# Changing an antibody Fv against a RidA family protein

The target is a RidA family protein from Spirosoma utsteinense: MSEFLFIWFQMTFIETPNAPVPGGHYSQAVVHNGLVYLSGILPITPAGEKLNDATVVQQTEQILANLDAILDEAGSQRDKVLKVSIFIADITAWSAVNQVYAQFFGDHRPARSVVPCSTLHYGFGIELEAVAAV

The starting Fv, with its heavy chain (HC) and light chain (LC) each numbered sequentially: VH: QVQLQESGPGLVKPSETLSLTCTVSGGSEFFEFDLLTWIRQSPGKGLEWIGHIFTNGNTGYNPSLKSRLTISIDTSKTQFSLKLSSVTAADTAIYYCVRIDVEDGEYIWGQGTMVTVSS VL: DIQMTQSPSSLSASVGDRVTITCQASQDIISQLNWYQQKPGKAPKLLIYDASFLHTGVPSRFSGSGSGTDFTFTISSLQPEDIATYFCQHLSSNTSAFGGGTKVEIK

Predicted structure:
């Protein structure tokens, strides 16, 4: 088996100091076969500050900043995001979240699911996960 | 142009049931995350949230009214309704219906209807 | 039960003055708070949602801030057409509550 074929089968585990250190048994993202699989992103700063008392807009802005940082480390960017899943603690906050989200992606329209849920970690209002191309 | 109109009796006797209907018109149908709301205001006083219903039938009721309150929806007629049983003079108010599109943040208010509870 | 305490209940100010109204929630509501303007004989009009988002078509002299339990509504330069009663409201999927309102008058 050639060295070229072996490289295509390897996984790359993404870690960047520009996004929060994982709080458990997971990576910020895993890259395999030209795809970036991101873990759920919480509104936590790279320094570890939890924004659970911040507005849902501020939480969304921090999540999207973390997304950008992880994508950059993975050799990707926001216009290569393929799928986004958004978990929201209270659906009545969605219009505010969506305005921030739509501005972030601009003309790029990834596949998307929005899932109302009851309780998120630490009492956050929002969590996001994504899949992107490299 | 979406419009909301409250309808029902303007005078209700004590101990009876207050019944109001909100009709939504202007070519708009209810969509999956519409939040359909009843709010009242006593003359010259503050606003009181009565309750709301999502188009999927899930409700939220003001705890002070919950034991006397039913909010329901009829999606085929683009209507939602309020029933408040065992009314007293304290239930005299202007009643508003409100449609909130949760996705885009659009709020549409009815004009309000005065309901008087009196013998 | 969530209760909203709004202050002051009334105020008088001159045209051009900065006006500040506060609202306190009985428990943490993050940013789920709206501000409304109501003129006599009319339904309330939404000005601000999610504590700080200006609703479409609302003049920029209106603003909101805060999170958690303490919220502030500001008119940066009071205009004659701003004479009204202002209300805060908490709204979630399960519940809602209004503040007692603030009547704003011109001196």
């Amino acid at each position: 088996m050639s060295e070229f074929l072996f490289i295509w089968f390897q996984m790359t585990f993404i870690e960047t100091p520009n996004a929060p250190v994982p709080g458990g048994h997971y990576s910020q993202a895993v890259v395999h076969n030209g795809l970036v699989y991101l873990s759920g992103i919480l509104p936590i700063t790279p320094a570890g500050e939890k924004l659970n008392d911040a507005t849902v807009v501020q939480q969304t802005e921090q999540i999207l900043a973390n997304l950008d940082a992880i994508l950059d480390e993975a050799g990707s960017q926001r216009d290569k995001v393929l799928k986004v899943s958004i978990f929201i603690a209270d659906i009545t906050a969605w219009s505010a979240v969506n305005q921030v989200y739509a501005q972030f992606f601009g003309d790029h329209r990834p596949a998307r699911s929005v899932v109302p849920c009851s309780t998120l970690h630490y009492g956050f209002g929002i969590e996001l996960e994504a899949v992107a191309a490299v | 142009q979406v419009q909301l109109q409250e309808s029902g009796p303007g005078l209700v006797k004590p101990s009876e049931t207050l019944s109001l209907t909100c009709t939504v018109s202007g070519g708009s149908e209810f969509f999956e995350f519409d939040l359909l709301t009843w709010i009242r205001q006593s003359p010259g006083k503050g606003l009181e949230w009565i309750g709301h219903i999502f188009t999927n039938g899930n409700t939220g009721y003001n705890p002070s009214l919950k034991s006397r309150l039913t909010i329901s929806i009829d999606t085929s007629k683009t209507q939602f309704s309020l029933k408040l049983s065992s009314v007293t003079a304290a239930d005299t108010a202007i009643y508003y219906c409100v449609r909130i599109d949760v996705e885009d943040g659009e709020y549409i208010w009815g004009q309000g209807t005065m309901v008087t509870v009196s013998s | 039960d969530i209760q909203m305490t709004q202050s002051p209940s009334s105020l008088s100010a001159s045209v051009g003055d900065r006006v500040t109204i506060t609202c306190q929630a009985s428990q943490d509501i993050i940013s789920q708070l709206n501000w409304y303007q109501q003129k006599p004989g009319k339904a309330p009009k939404l000005l601000i949602y999610d504590a700080s988002f200006l609703h479409t078509g609302v003049p920029s002299r209106f603003s909101g801030s805060g999170s958690g339990t303490d919220f502030t509504f500001t008119i940066s330069s009071l205009q004659p057409e701003d004479i009204a009663t202002y209300f805060c409201q908490h709204l979630s999927s399960n519940t809602s509550a209004f503040g007692g309102g603030t009547k704003v008058e011109i001196k």

All structures and outcomes here are computed predictions, not measurements.

## 1. LC I30K/Q32R

Q: What does LC I30K/Q32R do by adding two positive charges to CDR-L1?

A: Predicted binding is far stronger, and this mutant becomes the parent sequence. LC I30 only grazes the target, whereas lysine lies against target D53. At LC 32, glutamine hydrogen-bonds to target D90 and T92, while arginine bonds to both the side chain and backbone of T92 and rests on A93. LC S31 loses a hydrogen bond, but a close approach of like charges, LC D28 and target D53, also disappears. Positive charge probably suits this acidic patch.

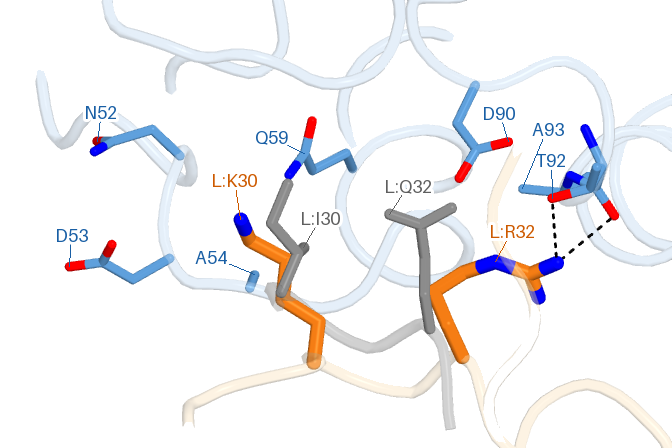
LC I30K/Q32R near target D53, D90, T92 and A93, with old side chains gray, new ones orange and target residues blue. Only one of the repeated predictions is pictured each time, with dashes for its possible hydrogen bonds; the text goes by what most predictions agree on, which may be fewer bonds.

## 2. LC Y49S/S92Q/S93R

Q: How does LC Y49S/S92Q/S93R fare, shrinking a framework residue and enlarging two in CDR-L3?

A: It is predicted to be very damaging, so the parent sequence stays. LC Y49 covers target S95 and A96 and hydrogen-bonds to Q99, while serine hardly reaches A96. Both CDR-L3 positions keep their contacts, making the lost ring the likeliest cause, though LC K30 also leaves target D53.

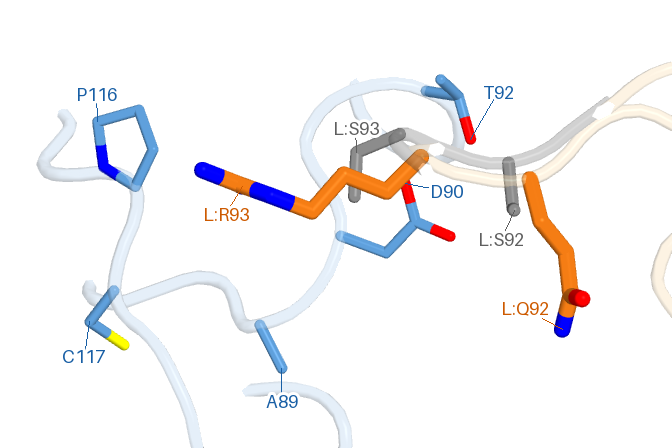
LC S92Q/S93R near target D90 and T92.

## 3. HC F33H/T55P/D104N

Q: What follows from HC F33H/T55P/D104N, one change in each HC CDR?

A: The mutant is more likely to bind, by the model, and is carried forward. Histidine sits on target I91 and P116 just as phenylalanine does, and HC 55 and 104 make no lasting contact before or after. LC K30 gains contact with target A54, but the contacts offer little explanation.

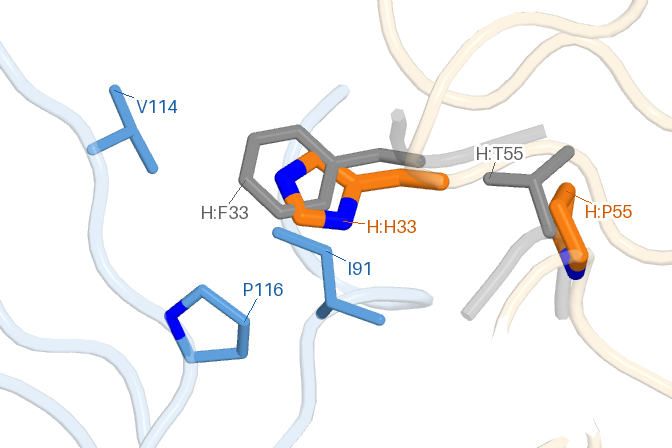
HC F33H/T55P with target I91, V114 and P116.

## 4. LC K30L/S31L/F53H

Q: What happens when LC K30L/S31L/F53H puts two leucines in CDR-L1 and a histidine in CDR-L2?

A: Predicted binding is far weaker, and the mutant is dropped. In the parent sequence, LC K30 and S31 meet the target's largely polar N52 to T55 loop, and LC F53 lies across target V57, A96 and Q99. The mutant cannot be placed reliably, so its contacts are unknown. Greasy side chains may suit that loop poorly.

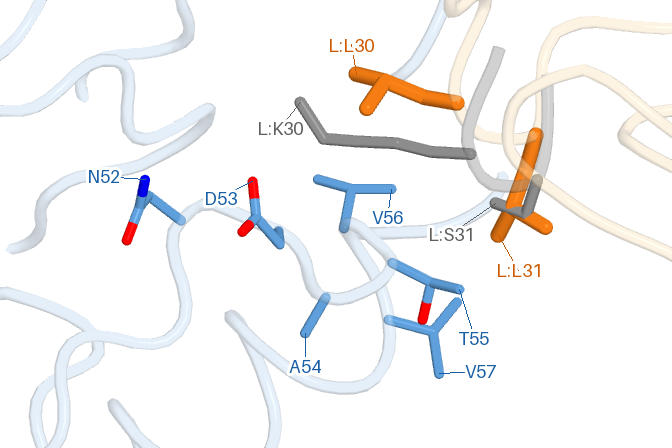
LC K30L/S31L with target residues N52 to V57.

## 5. HC L35V/G105A

Q: What comes of HC L35V/G105A, which trims a CDR-H1 side chain and adds a methyl group in CDR-H3?

A: The pair is predicted to be advantageous and joins the parent sequence. Before and after, these positions only brush target T92 and S95, respectively. New hydrogen bonds appear elsewhere: HC H33 to the target V114 backbone, HC E103 to target W94, and between the backbones of HC V102 and target S95. The benefit may be indirect, through how the loops settle.

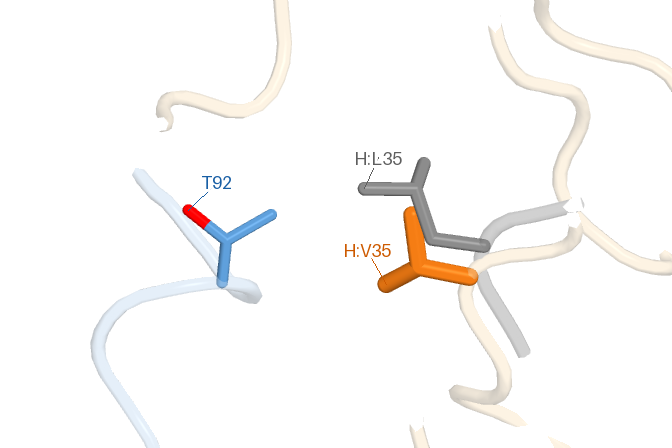
HC L35V beside target T92.

## 6. HC H33K and LC L91Q

Q: How do HC H33K in CDR-H1 and LC L91Q in CDR-L3 affect the prediction?

A: By the model, this mutant is less likely to bind, and it is set aside. Lysine keeps target I91 and reaches W94 and V114, but gives up histidine's contact with P116 and its bond to the V114 backbone. LC 91 touches target T92 either way, so the missing ring at HC 33 is the more plausible cause.

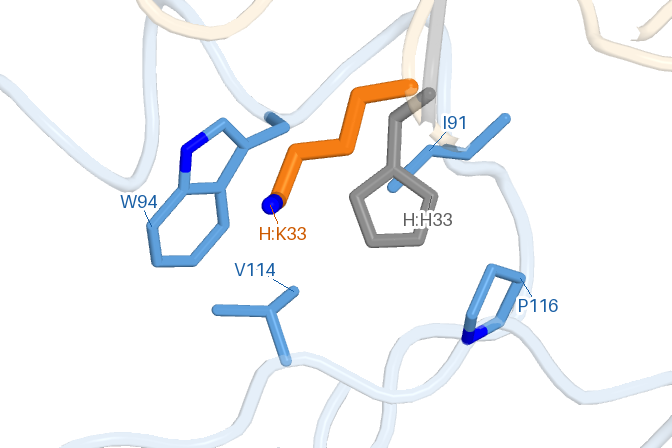
HC H33K with target I91, W94, V114 and P116.

## 7. HC D101E and LC L33V

Q: What about two conservative changes, HC D101E in CDR-H3 and LC L33V in CDR-L1?

A: They are predicted to be tolerated, with no clear gain, and are not kept. Either acid at HC 101 only skims target S95, and neither residue at LC 33 holds a target contact. Similar chemistry outside the main contacts probably leaves the interface undisturbed.

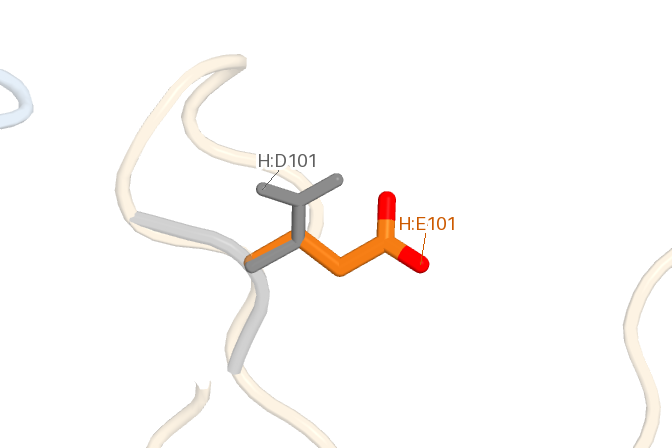
HC D101E, with no target residue near enough to draw.

## 8. HC V102L/E106I

Q: What is the effect of making CDR-H3 more hydrophobic with HC V102L/E106I?

A: Predicted binding is about the same, and the parent sequence stands. Leucine extends valine's packing from target W94 to I91 and T92, but loses the backbone-to-backbone bond with S95. A salt bridge between LC R32 and target D90 also goes, while HC 106 stays out of contact. Gains and losses may cancel.

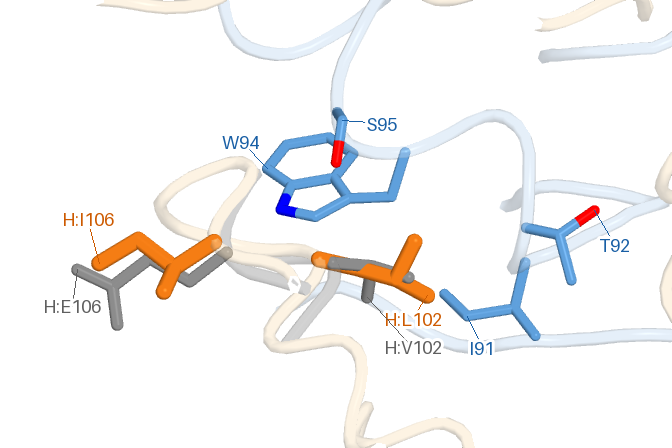
HC V102L/E106I with target I91, T92, W94 and S95.

## 9. HC D101S/E103W

Q: Where does HC D101S/E103W lead, replacing two CDR-H3 acids?

A: It leads to weaker predicted binding and is not adopted. HC E103 forms a salt bridge with target R112 and hydrogen bonds with W94 and N98. Tryptophan trades these for packing against target W94 and V114, and HC V102 loses its backbone pairing with target S95. Since HC 101 has little contact to lose, the broken polar network is the likely cost.

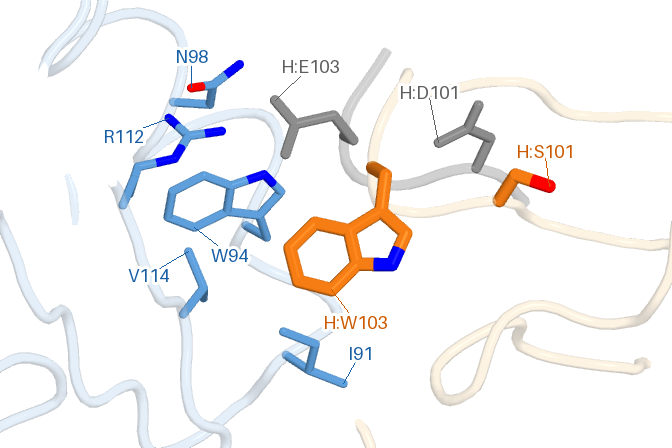
HC D101S/E103W near target W94, N98, R112 and V114.

## 10. LC K30L/Y49H

Q: How does LC K30L/Y49H, in CDR-L1 and the framework, compare with the parent sequence?

A: It is predicted to be damaging and is discarded. Histidine reproduces tyrosine's contacts with target S95, A96 and Q99. Leucine, however, scarcely meets target D53, A54 and T55, which lysine lies along. This points to LC 30, perhaps because its charge complements target D53.

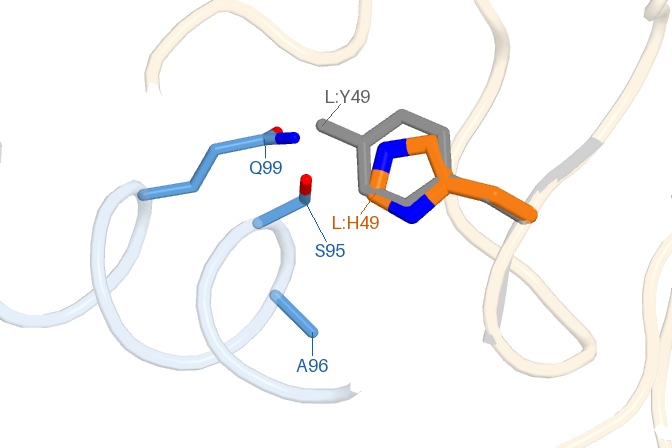
LC Y49H beside target S95, A96 and Q99.

## 11. HC A105S and LC S93E

Q: What results when HC A105S adds a hydroxyl to CDR-H3 and LC S93E adds an acid to CDR-L3?

A: Predicted binding is weaker, so neither is retained. HC S105 gains a hydrogen bond to target S95, but HC V102 loses its backbone pairing there. LC E93 keeps the backbone bond to target D90 while bringing a like charge close, and LC R32 loses its salt bridge to that aspartate. Repulsion probably contributes.

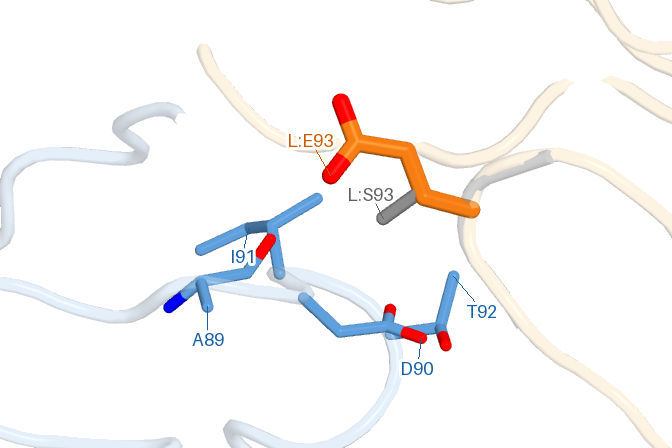
LC S93E near target A89, D90, I91 and T92.

## 12. HC H33V and LC R32D

Q: What do HC H33V in CDR-H1 and the CDR-L1 charge reversal LC R32D do together?

A: They make the Fv less likely to bind, by the model, and the parent sequence remains. Arginine engages target D90, T92 and A93, whereas aspartate holds none of them, as expected of a short acid facing another acid. Valine keeps target I91 but loses P116 and the V114 backbone bond. Either change could account for the decline.

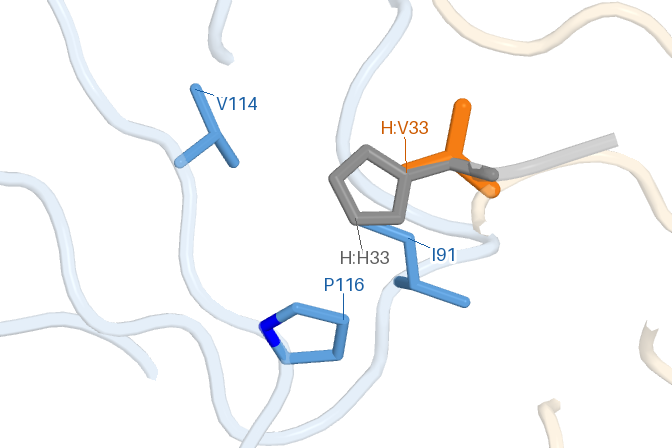
HC H33V with target I91, V114 and P116.

## 13. HC P55S and LC K30I

Q: What if HC P55S in CDR-H2 accompanies LC K30I, a return to the starting residue?

A: The combination is predicted to be damaging and is left behind. Isoleucine retains target T55 but loses lysine's contacts with D53 and A54. This again suggests a preference for lysine. HC 55 has no stable contact either way, though removing proline could alter the loop's shape.

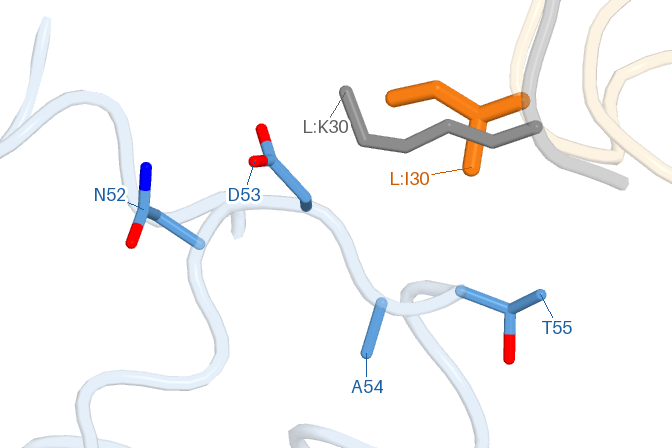
LC K30I beside target N52, D53, A54 and T55.

## 14. HC F54H and LC F53W

Q: How do two ring swaps fare, HC F54H in CDR-H2 and LC F53W in CDR-L2?

A: Predicted binding is weaker, and both phenylalanines stay. HC F54 rests on target I91 and T92, while the smaller, more polar histidine only grazes I91. Tryptophan at LC 53 keeps target V57 and Q99 but exchanges A96 for V100. Lost hydrophobic packing, extra bulk or both may be responsible.

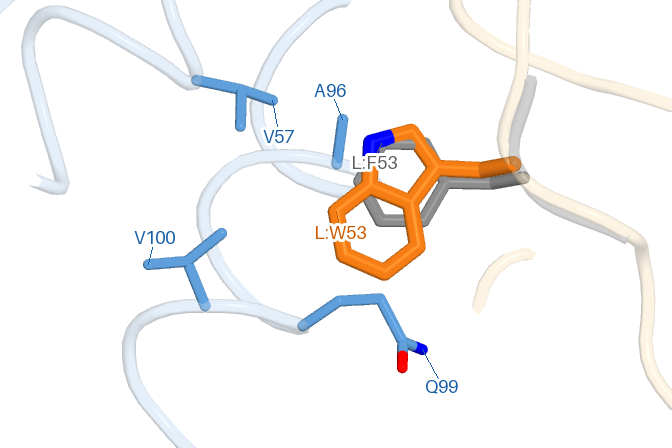
LC F53W with target V57, A96, Q99 and V100.

## 15. HC E103F and LC K30M/S31L

Q: What happens when HC E103F and LC K30M/S31L make CDR-H3 and CDR-L1 less polar?

A: The mutant is far less likely to bind, by the model, and is not kept. No reliable complex emerges from which to read new contacts. The changes remove both the acid that pairs with target R112 and the lysine beside target D53, so two separate polar anchors may fail together.

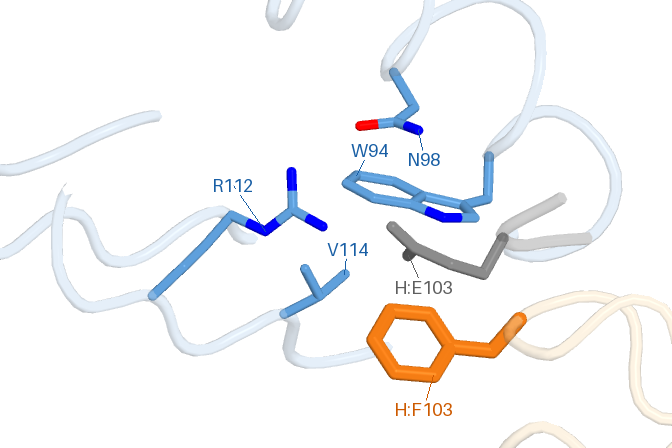
HC E103F with target W94, N98, R112 and V114.

## 16. HC H33W and LC R32Q

Q: What follows when HC H33W enlarges the CDR-H1 ring and LC R32Q restores the starting glutamine?

A: The pair is predicted to be tolerated, roughly matching the parent sequence without replacing it. Tryptophan keeps target I91 and P116 but lacks the V114 backbone bond. Glutamine gives up arginine's salt bridge and its contacts with target T92 and A93, yet hydrogen-bonds to D90, while LC S93 gains a backbone bond to target T92. A ring at HC 33 and a neutral donor at LC 32 appear sufficient.

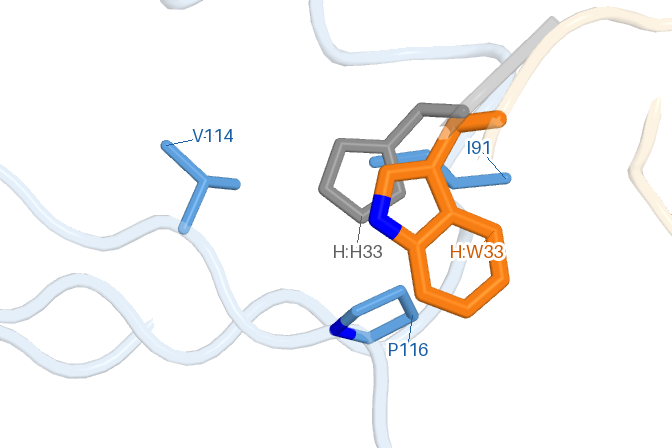
HC H33W beside target I91, V114 and P116.

## What this target wants from a binder

The best design carries HC F33H/L35V/T55P/D104N/G105A and LC I30K/Q32R, from mutants 1, 3 and 5. Its predicted binding is far stronger than that of the starting Fv, and its interface is modelled with confidence.

Its sequence is: VH: QVQLQESGPGLVKPSETLSLTCTVSGGSEFFEHDVLTWIRQSPGKGLEWIGHIFPNGNTGYNPSLKSRLTISIDTSKTQFSLKLSSVTAADTAIYYCVRIDVENAEYIWGQGTMVTVSS VL: DIQMTQSPSSLSASVGDRVTITCQASQDIKSRLNWYQQKPGKAPKLLIYDASFLHTGVPSRFSGSGSGTDFTFTISSLQPEDIATYFCQHLSSNTSAFGGGTKVEIK

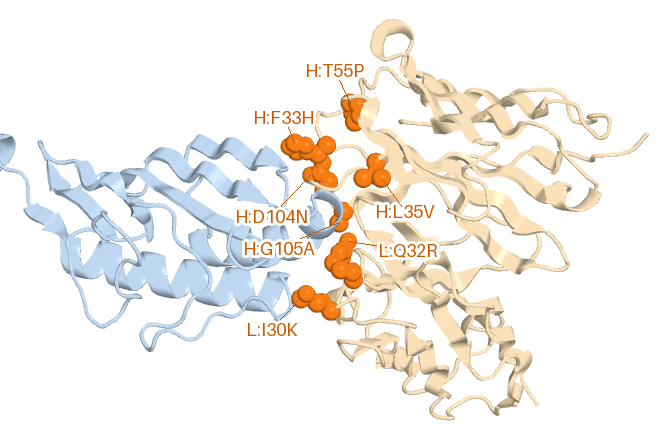
The whole final complex, with the target pale blue, the binder pale orange and side chains that differ from the start as orange spheres.

The predictions favor complementary charges around a packed center, although every mutant combines changes, so individual preferences are inferences. Lysine suits LC 30, along target D53 to T55, with a small serine beside it at LC 31. LC 32 calls for a hydrogen-bond donor such as arginine or glutamine near target D90. Glutamate suits HC 103, where it links target W94, N98 and R112.

For packing, the predictions favor a ring at HC 33 over target I91 and P116, phenylalanine at HC 54 and LC 53, and a hydrogen-bonding ring at LC 49 against target S95, A96 and Q99. HC 102 takes an aliphatic side chain against target W94, with its backbone bonded to S95.

They weigh against hydrophobic replacements at LC 30, LC 31 and HC 103, acids at LC 32 or LC 93 near target D90, and removing the rings at HC 33 and LC 49.